# Mutating a nanobody against a Clostridium YmaF family protein

The target, a YmaF family protein from Clostridium: MEKHSHAYSGSTTYNDGHIHHYGGVTAKAKSGVPHCHYMEGTTTYYEDHEHEYCTKTGPVIMLPNGLHYHYFETRVKLADGHIHYISGFTSAD

The starting nanobody, numbered sequentially rather than by an antibody scheme: QVQLVESGGGLVQAGGSLRLSCAASGFTVSDFAMYWYRQAPGKEREWVAAILSRIDITEYADSVKGRFTISRDNAKNTVYLQMNSLKPEDTAVYYCYVYIDEDYWGQGTQVTVSA

All structures and binding effects described here are computed predictions, and none has been measured.

## Around the target's Lys56 and Pro59

The starting design serves as the first template, against which a mutant is compared. Tyr97→Asn shortens a CDR3 side chain that hydrogen-bonds to the target's Lys56. Scoring it suggests poorer binding. The mutant has no reliable pose, so its contacts cannot be read. Asparagine can also accept a hydrogen bond, but in this template it may not be placed well enough to do so.

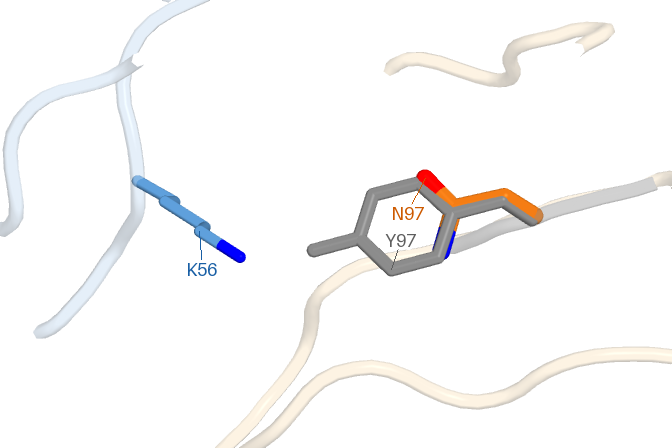
Tyr97→Asn, laid onto the template's pose near Lys56, with the old side chain gray, the new one orange and target residues blue. These views use one predicted model apiece and draw its polar contacts as dashes; the text goes by what most predictions agree on, which may be fewer bonds.

Tyr99→Asp replaces a CDR3 ring that rests against the target's Tyr38, Thr55 and Lys56. This variant shows poorer predicted binding, and its placement is uncertain. An acid beside a lysine looks attractive, but aspartate probably cannot replace the broad surface that the ring offers.

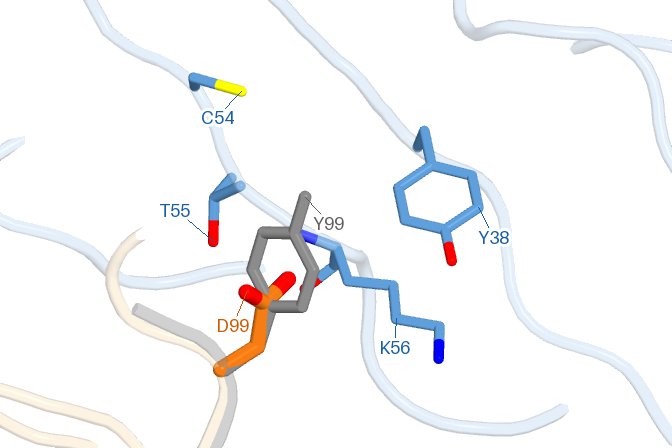
Tyr99→Asp, laid onto the template's pose beside the target's Tyr38, Cys54, Thr55 and Lys56.

Tyr35→Arg alters a CDR1 residue lying over the target's Gly58 and Pro59. The model estimates that it diminishes binding, and finds no convincing arrangement for the complex. Glycine and proline make good partners for a flat ring, whereas arginine is flexible and may bring unwelcome positive charge near the target's Lys56.

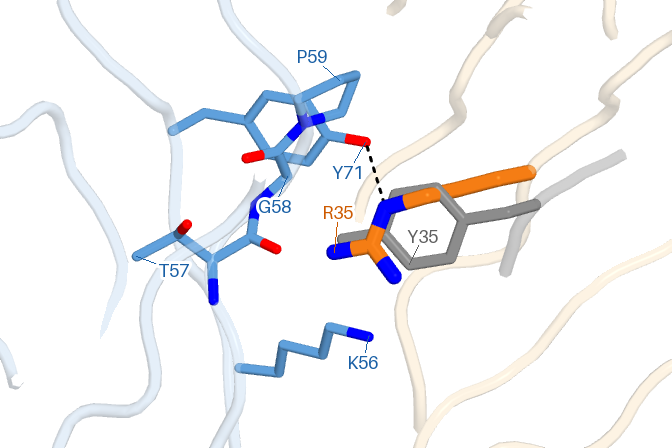
Tyr35→Arg with the target's Lys56, Thr57, Gly58, Pro59 and Tyr71.

## CDR1 and CDR2 on the target's strands

Asp31→Tyr removes a CDR1 carboxylate that forms a salt bridge with the target's Arg75. The aspartate also touches and hydrogen-bonds to the target's Tyr85. Predicted affinity declines from the template, and no dependable pose emerges. Tyrosine is neutral and much larger, so losing the charge pair is a plausible cause.

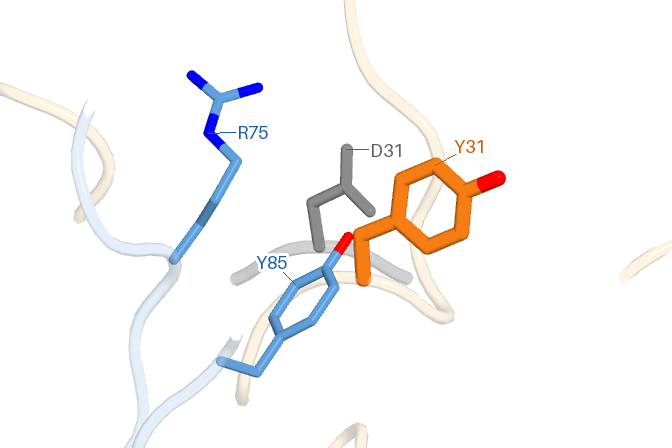
Asp31→Tyr beside the target's Arg75 and Tyr85.

Arg54→Val changes a CDR2 residue that makes a backbone hydrogen bond to the target's Glu73, lies against Glu73 and Tyr85, and hydrogen-bonds to Tyr85. The computed verdict is unfavorable, with the binding geometry unresolved. Valine is short and nonpolar, and presumably can neither span this surface nor replace the side-chain hydrogen bond.

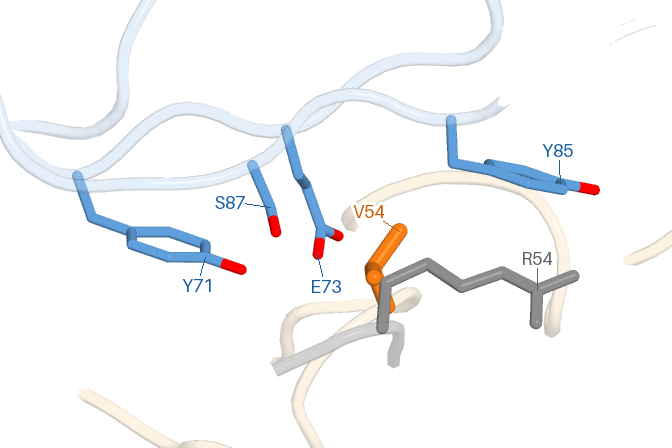
Arg54→Val with the target's Tyr71, Glu73, Tyr85 and Ser87.

Ile55→Phe enlarges a CDR2 side chain that touches the target's Phe89. All told, the mutant is expected to bind more weakly, and the model cannot place it with confidence. Pairing two aromatic rings is tempting, but the space may suit isoleucine's compact, branched shape better.

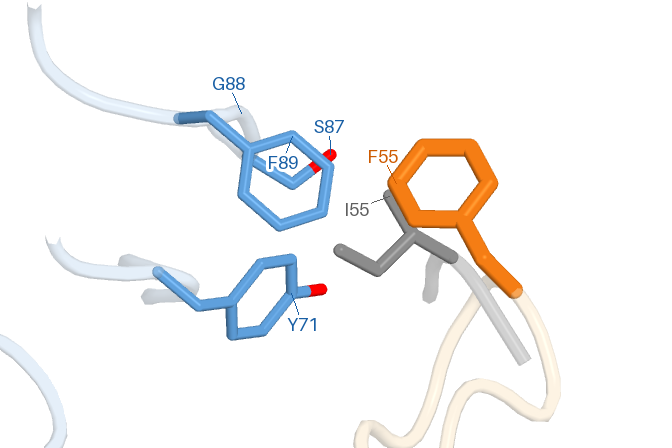
Ile55→Phe near the target's Tyr71, Ser87, Gly88 and Phe89.

Ser53→Ala removes the hydroxyl from a CDR2 residue that makes a backbone hydrogen bond to the target's Glu73. Scoring suggests poorer binding, without a trustworthy pose. Alanine could make the same backbone bond, so that contact does not explain the result. The hydroxyl may help shape the loop or engage the glutamate.

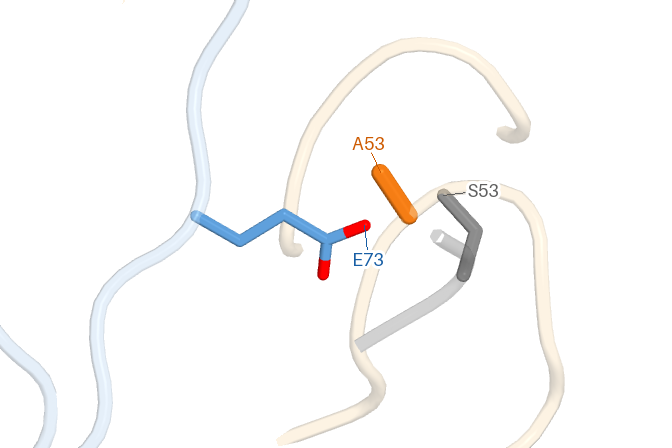
Ser53→Ala beside the target's Glu73.

Arg54→Lys keeps the positive charge of the residue that contacts the target's Glu73 and Tyr85. The variant shows poorer predicted binding and no well-defined docking position. Since both valine and lysine fall short, charge alone seems insufficient. Arginine's flat guanidinium group, which can both stack and donate hydrogen bonds, is probably what fits.

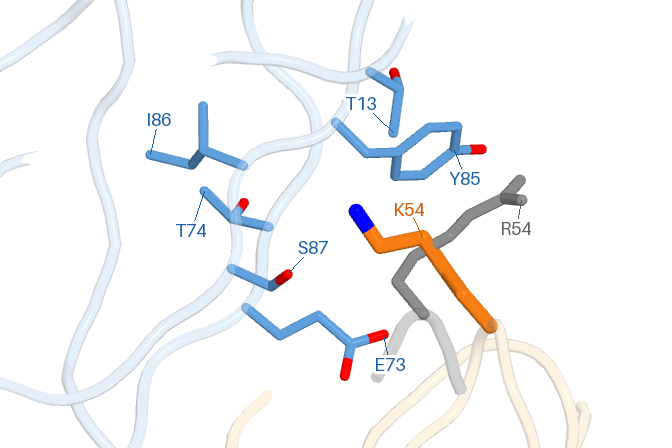
Arg54→Lys among target residues including Glu73, Tyr85 and Ser87.

Leu52→Glu puts an acid where CDR2 leans on the target's Tyr71. The model estimates diminished binding and leaves the pose in doubt. A carboxylate is costly to bury against a ring, and the target's nearby Glu73 may repel it.

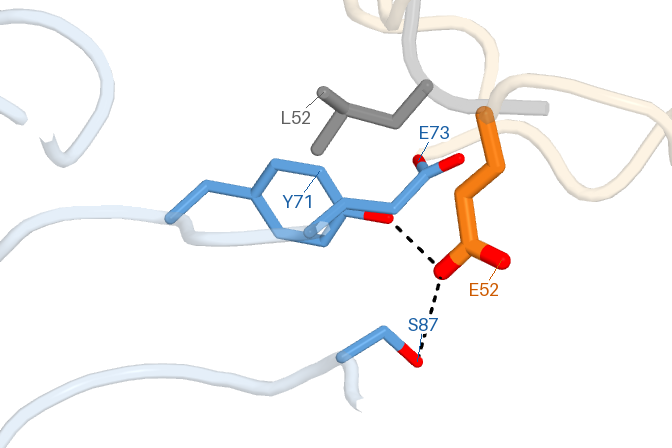
Leu52→Glu with the target's Tyr71, Glu73 and Ser87.

Phe32→Tyr adds a hydroxyl to the CDR1 ring that sits against the target's Arg75. Predicted affinity falls below the template's, and the complex is not modelled reliably. Either ring could lie against arginine, so the cause is unclear, though the hydroxyl may lack room or a partner.

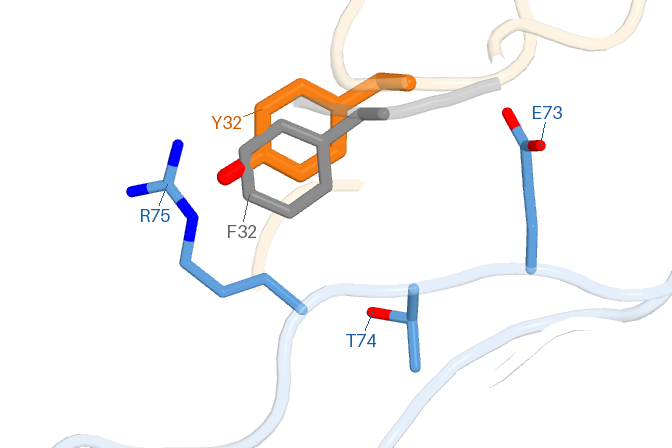
Phe32→Tyr beside the target's Glu73, Thr74 and Arg75.

## Near the target's Tyr71 and Ile61

Leu52→Tyr gives the binder an aromatic ring where leucine meets the target's Tyr71. The computed verdict is favorable, and this mutant becomes the template. Tyr52 keeps the Tyr71 contact, while the binder's Ala33 now touches the target's Glu73 and makes a backbone hydrogen bond to it. Meanwhile the binder's Asp31 and Phe32 lose their packing against the target's Tyr85 and Arg75, respectively. Taken with the glutamate result, this suggests that a broad, uncharged side chain suits position 52 and slightly reseats the loops.

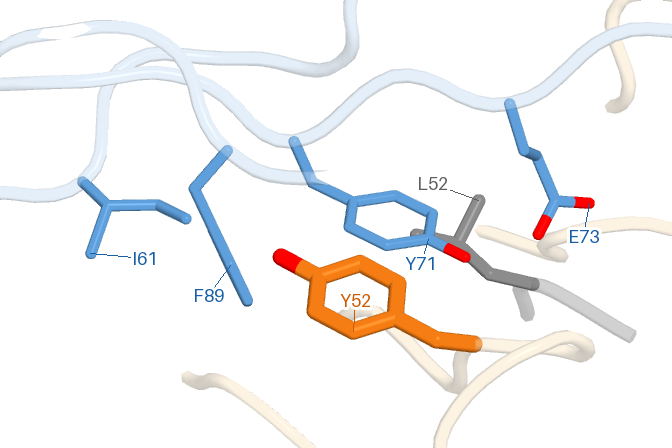
Leu52→Tyr with the target's Ile61, Tyr71, Glu73 and Phe89.

Ala33→Val enlarges the CDR1 residue that has just acquired those contacts with the target's Glu73. This mutant is expected to bind far more weakly, and no credible pose remains. A backbone hydrogen bond requires close approach, which valine's extra methyl groups probably obstruct.

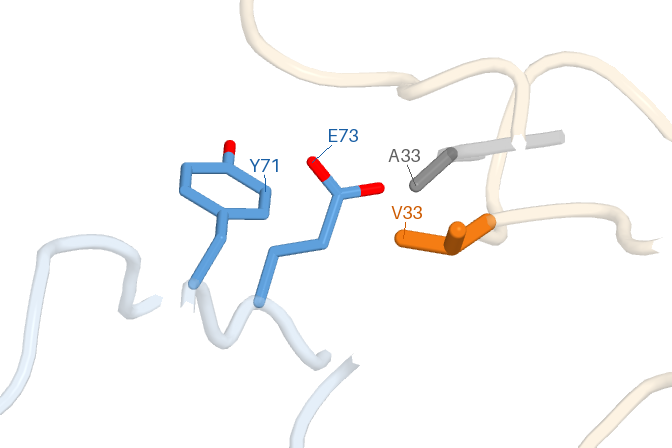
Ala33→Val near the target's Tyr71 and Glu73.

Glu59→Gln neutralizes a CDR2 side chain that rests on the target's Ile61. Scoring suggests far better binding, so the template now carries Leu52→Tyr/Glu59→Gln. The binder's Gln59 lies against the target's Pro59 and hydrogen-bonds to the backbone of the target's Val60. Although similar in size to glutamate, glutamine can donate a hydrogen bond and carries no charge to bury. Both properties likely help beside a nonpolar stretch with exposed backbone.

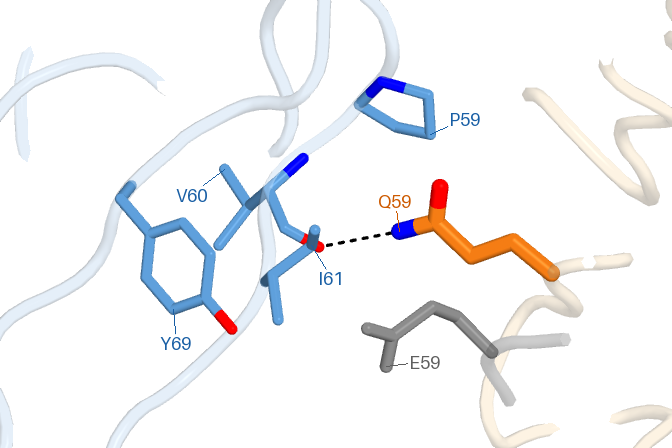
Glu59→Gln with the target's Pro59, Val60, Ile61 and Tyr69.

## The tip of CDR2

Ile55→Phe returns in this template, where the isoleucine contacts the target's Tyr71. The variant shows poorer predicted binding, with the new ring only grazing the target's Tyr71 and Ser87. Elsewhere, the binder's Asp31 gains a salt bridge to Arg75, its Tyr52 reaches Gly58, and its Gln59 hydrogen-bonds to the target's Pro59 backbone. These additions apparently do not make up for a poor fit at position 55, where phenylalanine has now lost in both settings.

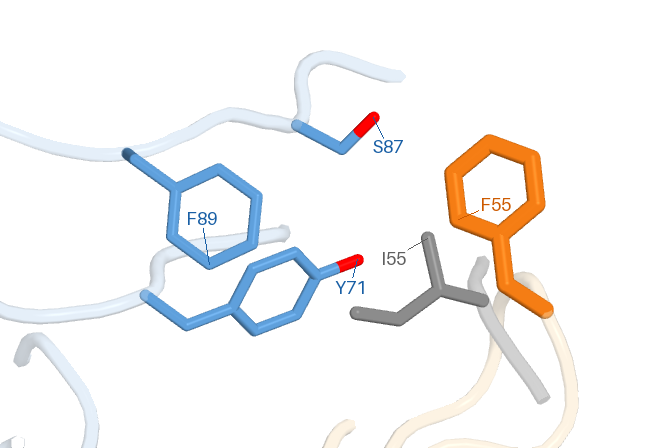
Ile55→Phe with the target's Tyr71, Ser87 and Phe89.

Ile55→Gly removes the same side chain from the target's Tyr71 altogether. The model estimates greatly diminished binding. Gly55 keeps no lasting contact, and the binder's Ile57 moves onto Tyr71. The binder's Tyr52 and Gln59 gain the same contacts as in the preceding mutant, but its Ala33 loses hold of the target's Glu73, and its Arg54 stops packing there. Isoleucine probably both fills the space and steadies the loop.

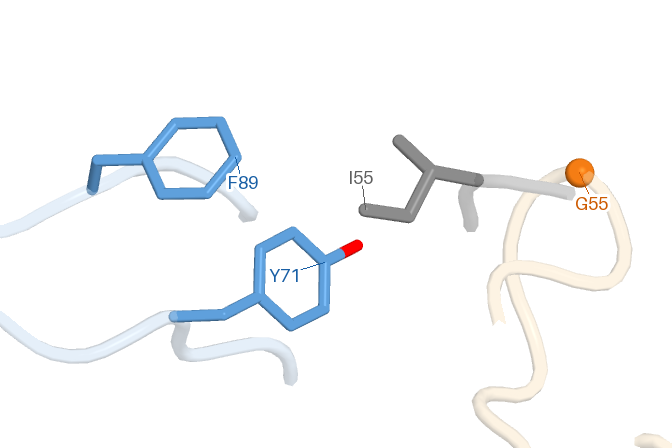
Ile55→Gly near the target's Tyr71 and Phe89.

Ser53→Arg replaces a serine that, in this template, hydrogen-bonds to the target's Glu73 through both backbone and side chain. Predicted affinity declines. Arg53 keeps the backbone bond and settles against the target's Tyr85, to which the binder's Asp31 gains a hydrogen bond. However, the binder's Arg54 no longer packs against Glu73, Tyr85 or Ser87. The new arginine seems to displace its neighbor, and like alanine it gives up serine's small hydroxyl.

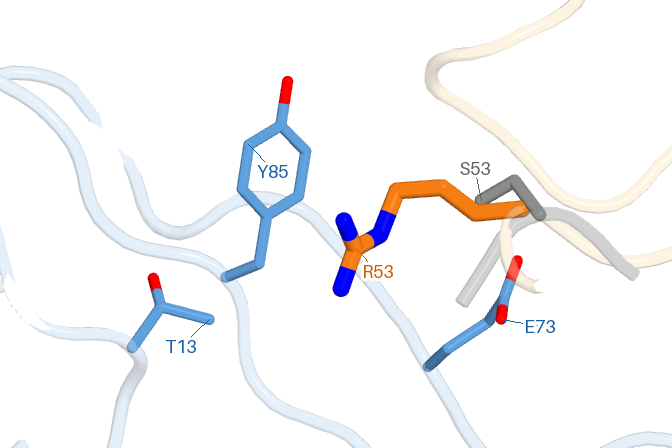
Ser53→Arg with the target's Thr13, Glu73 and Tyr85.

## Around the target's Lys56 and Arg75

Tyr97→Asn is now made on the Leu52→Tyr/Glu59→Gln template, where the tyrosine still hydrogen-bonds to the target's Lys56. The computed verdict is favorable, and the mutation joins the template. Asn97 retains the bond to Lys56. The binder's Asp31 gains a salt bridge with the target's Arg75, along with packing and a hydrogen bond at Tyr85, while its Ala33 contacts and Ser53 side-chain bond to the target's Glu73 disappear.

The smaller residue may let the nanobody tilt toward Arg75 once the CDR2 mutations secure it, although the contacts do not establish this. The same mutation lost on the starting design, so a predicted outcome belongs to its template as well as to its chemistry.

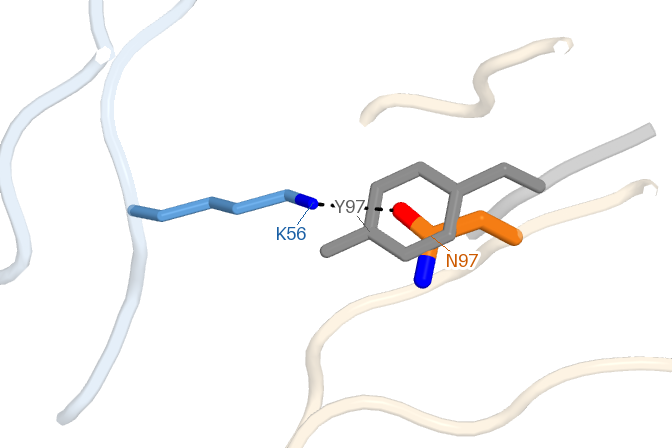
Tyr97→Asn beside the target's Lys56.

Asp31→Pro replaces the aspartate that now touches the target's Arg75 and Tyr85, with a salt bridge to the former and a hydrogen bond to the latter. All told, this mutant is expected to bind more weakly. Pro31 retains only the packing against Tyr85. The binder's Ala33 and Ser53 recover their lost Glu73 contacts, but its Tyr35 leaves the target's Lys56 and its Ile55 leaves Phe89. As with tyrosine at position 31, the missing carboxylate is a likely reason.

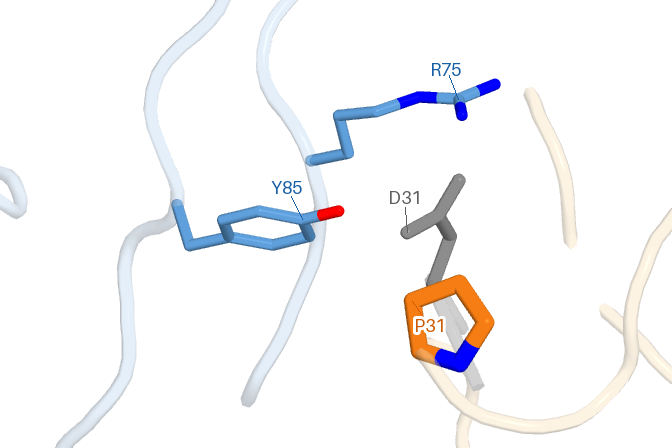
Asp31→Pro with the target's Arg75 and Tyr85.

## What this target wants from a binder

The best design carries Leu52→Tyr/Glu59→Gln/Tyr97→Asn. It is predicted to bind far better than the starting nanobody, and its interface is modelled with confidence.

Its sequence: QVQLVESGGGLVQAGGSLRLSCAASGFTVSDFAMYWYRQAPGKEREWVAAIYSRIDITQYADSVKGRFTISRDNAKNTVYLQMNSLKPEDTAVYYCNVYIDEDYWGQGTQVTVSA

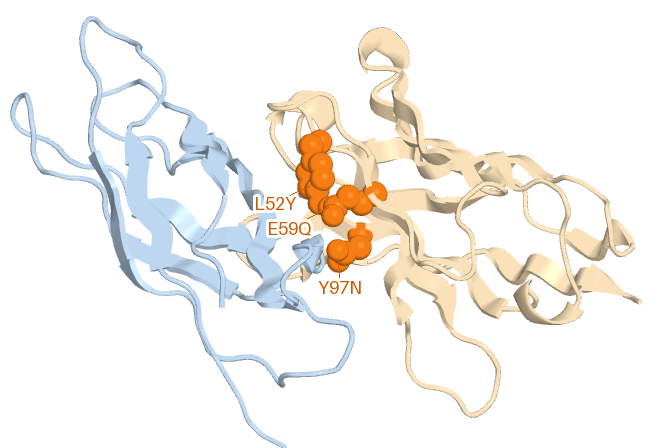
The whole final complex, with the target pale blue, the binder pale orange and the side chains that differ from the start as orange spheres.

Around the target's Lys56, the predictions favor polar partners alongside aromatic packing. The binder's Asp103 supplies a salt bridge and its Tyr37 a hydrogen bond, though neither was mutated. Asn97 also hydrogen-bonds to the lysine, and is preferred to tyrosine only in the template with both CDR2 mutations. The binder's Tyr99 covers the target's Tyr38 and Cys54 to Lys56, while its Tyr35 and Trp47 lie along the stretch from Lys56 to Pro59. Beside the target's Pro59, binder position 59 does best as a neutral amide.

Along the target's Tyr71, Glu73, Tyr85 and Phe89, the predictions favor tyrosine at binder position 52, a small hydroxyl at 53, arginine at 54 and branched, nonpolar isoleucine at 55. Toward the target's Arg75, they favor aspartate at binder position 31 and phenylalanine at 32, with a small residue at 33.

The changes they disfavor are putting charges in place of the binder's packing residues at 35, 52 and 99, adding bulk at 33 or 53, enlarging or removing the side chain at 55, and giving up the acid at 31. Even conservative swaps, such as Arg54→Lys and Phe32→Tyr, lower predicted binding on the starting design, although a mutation rejected on one template can deserve another look when the rest of the interface changes.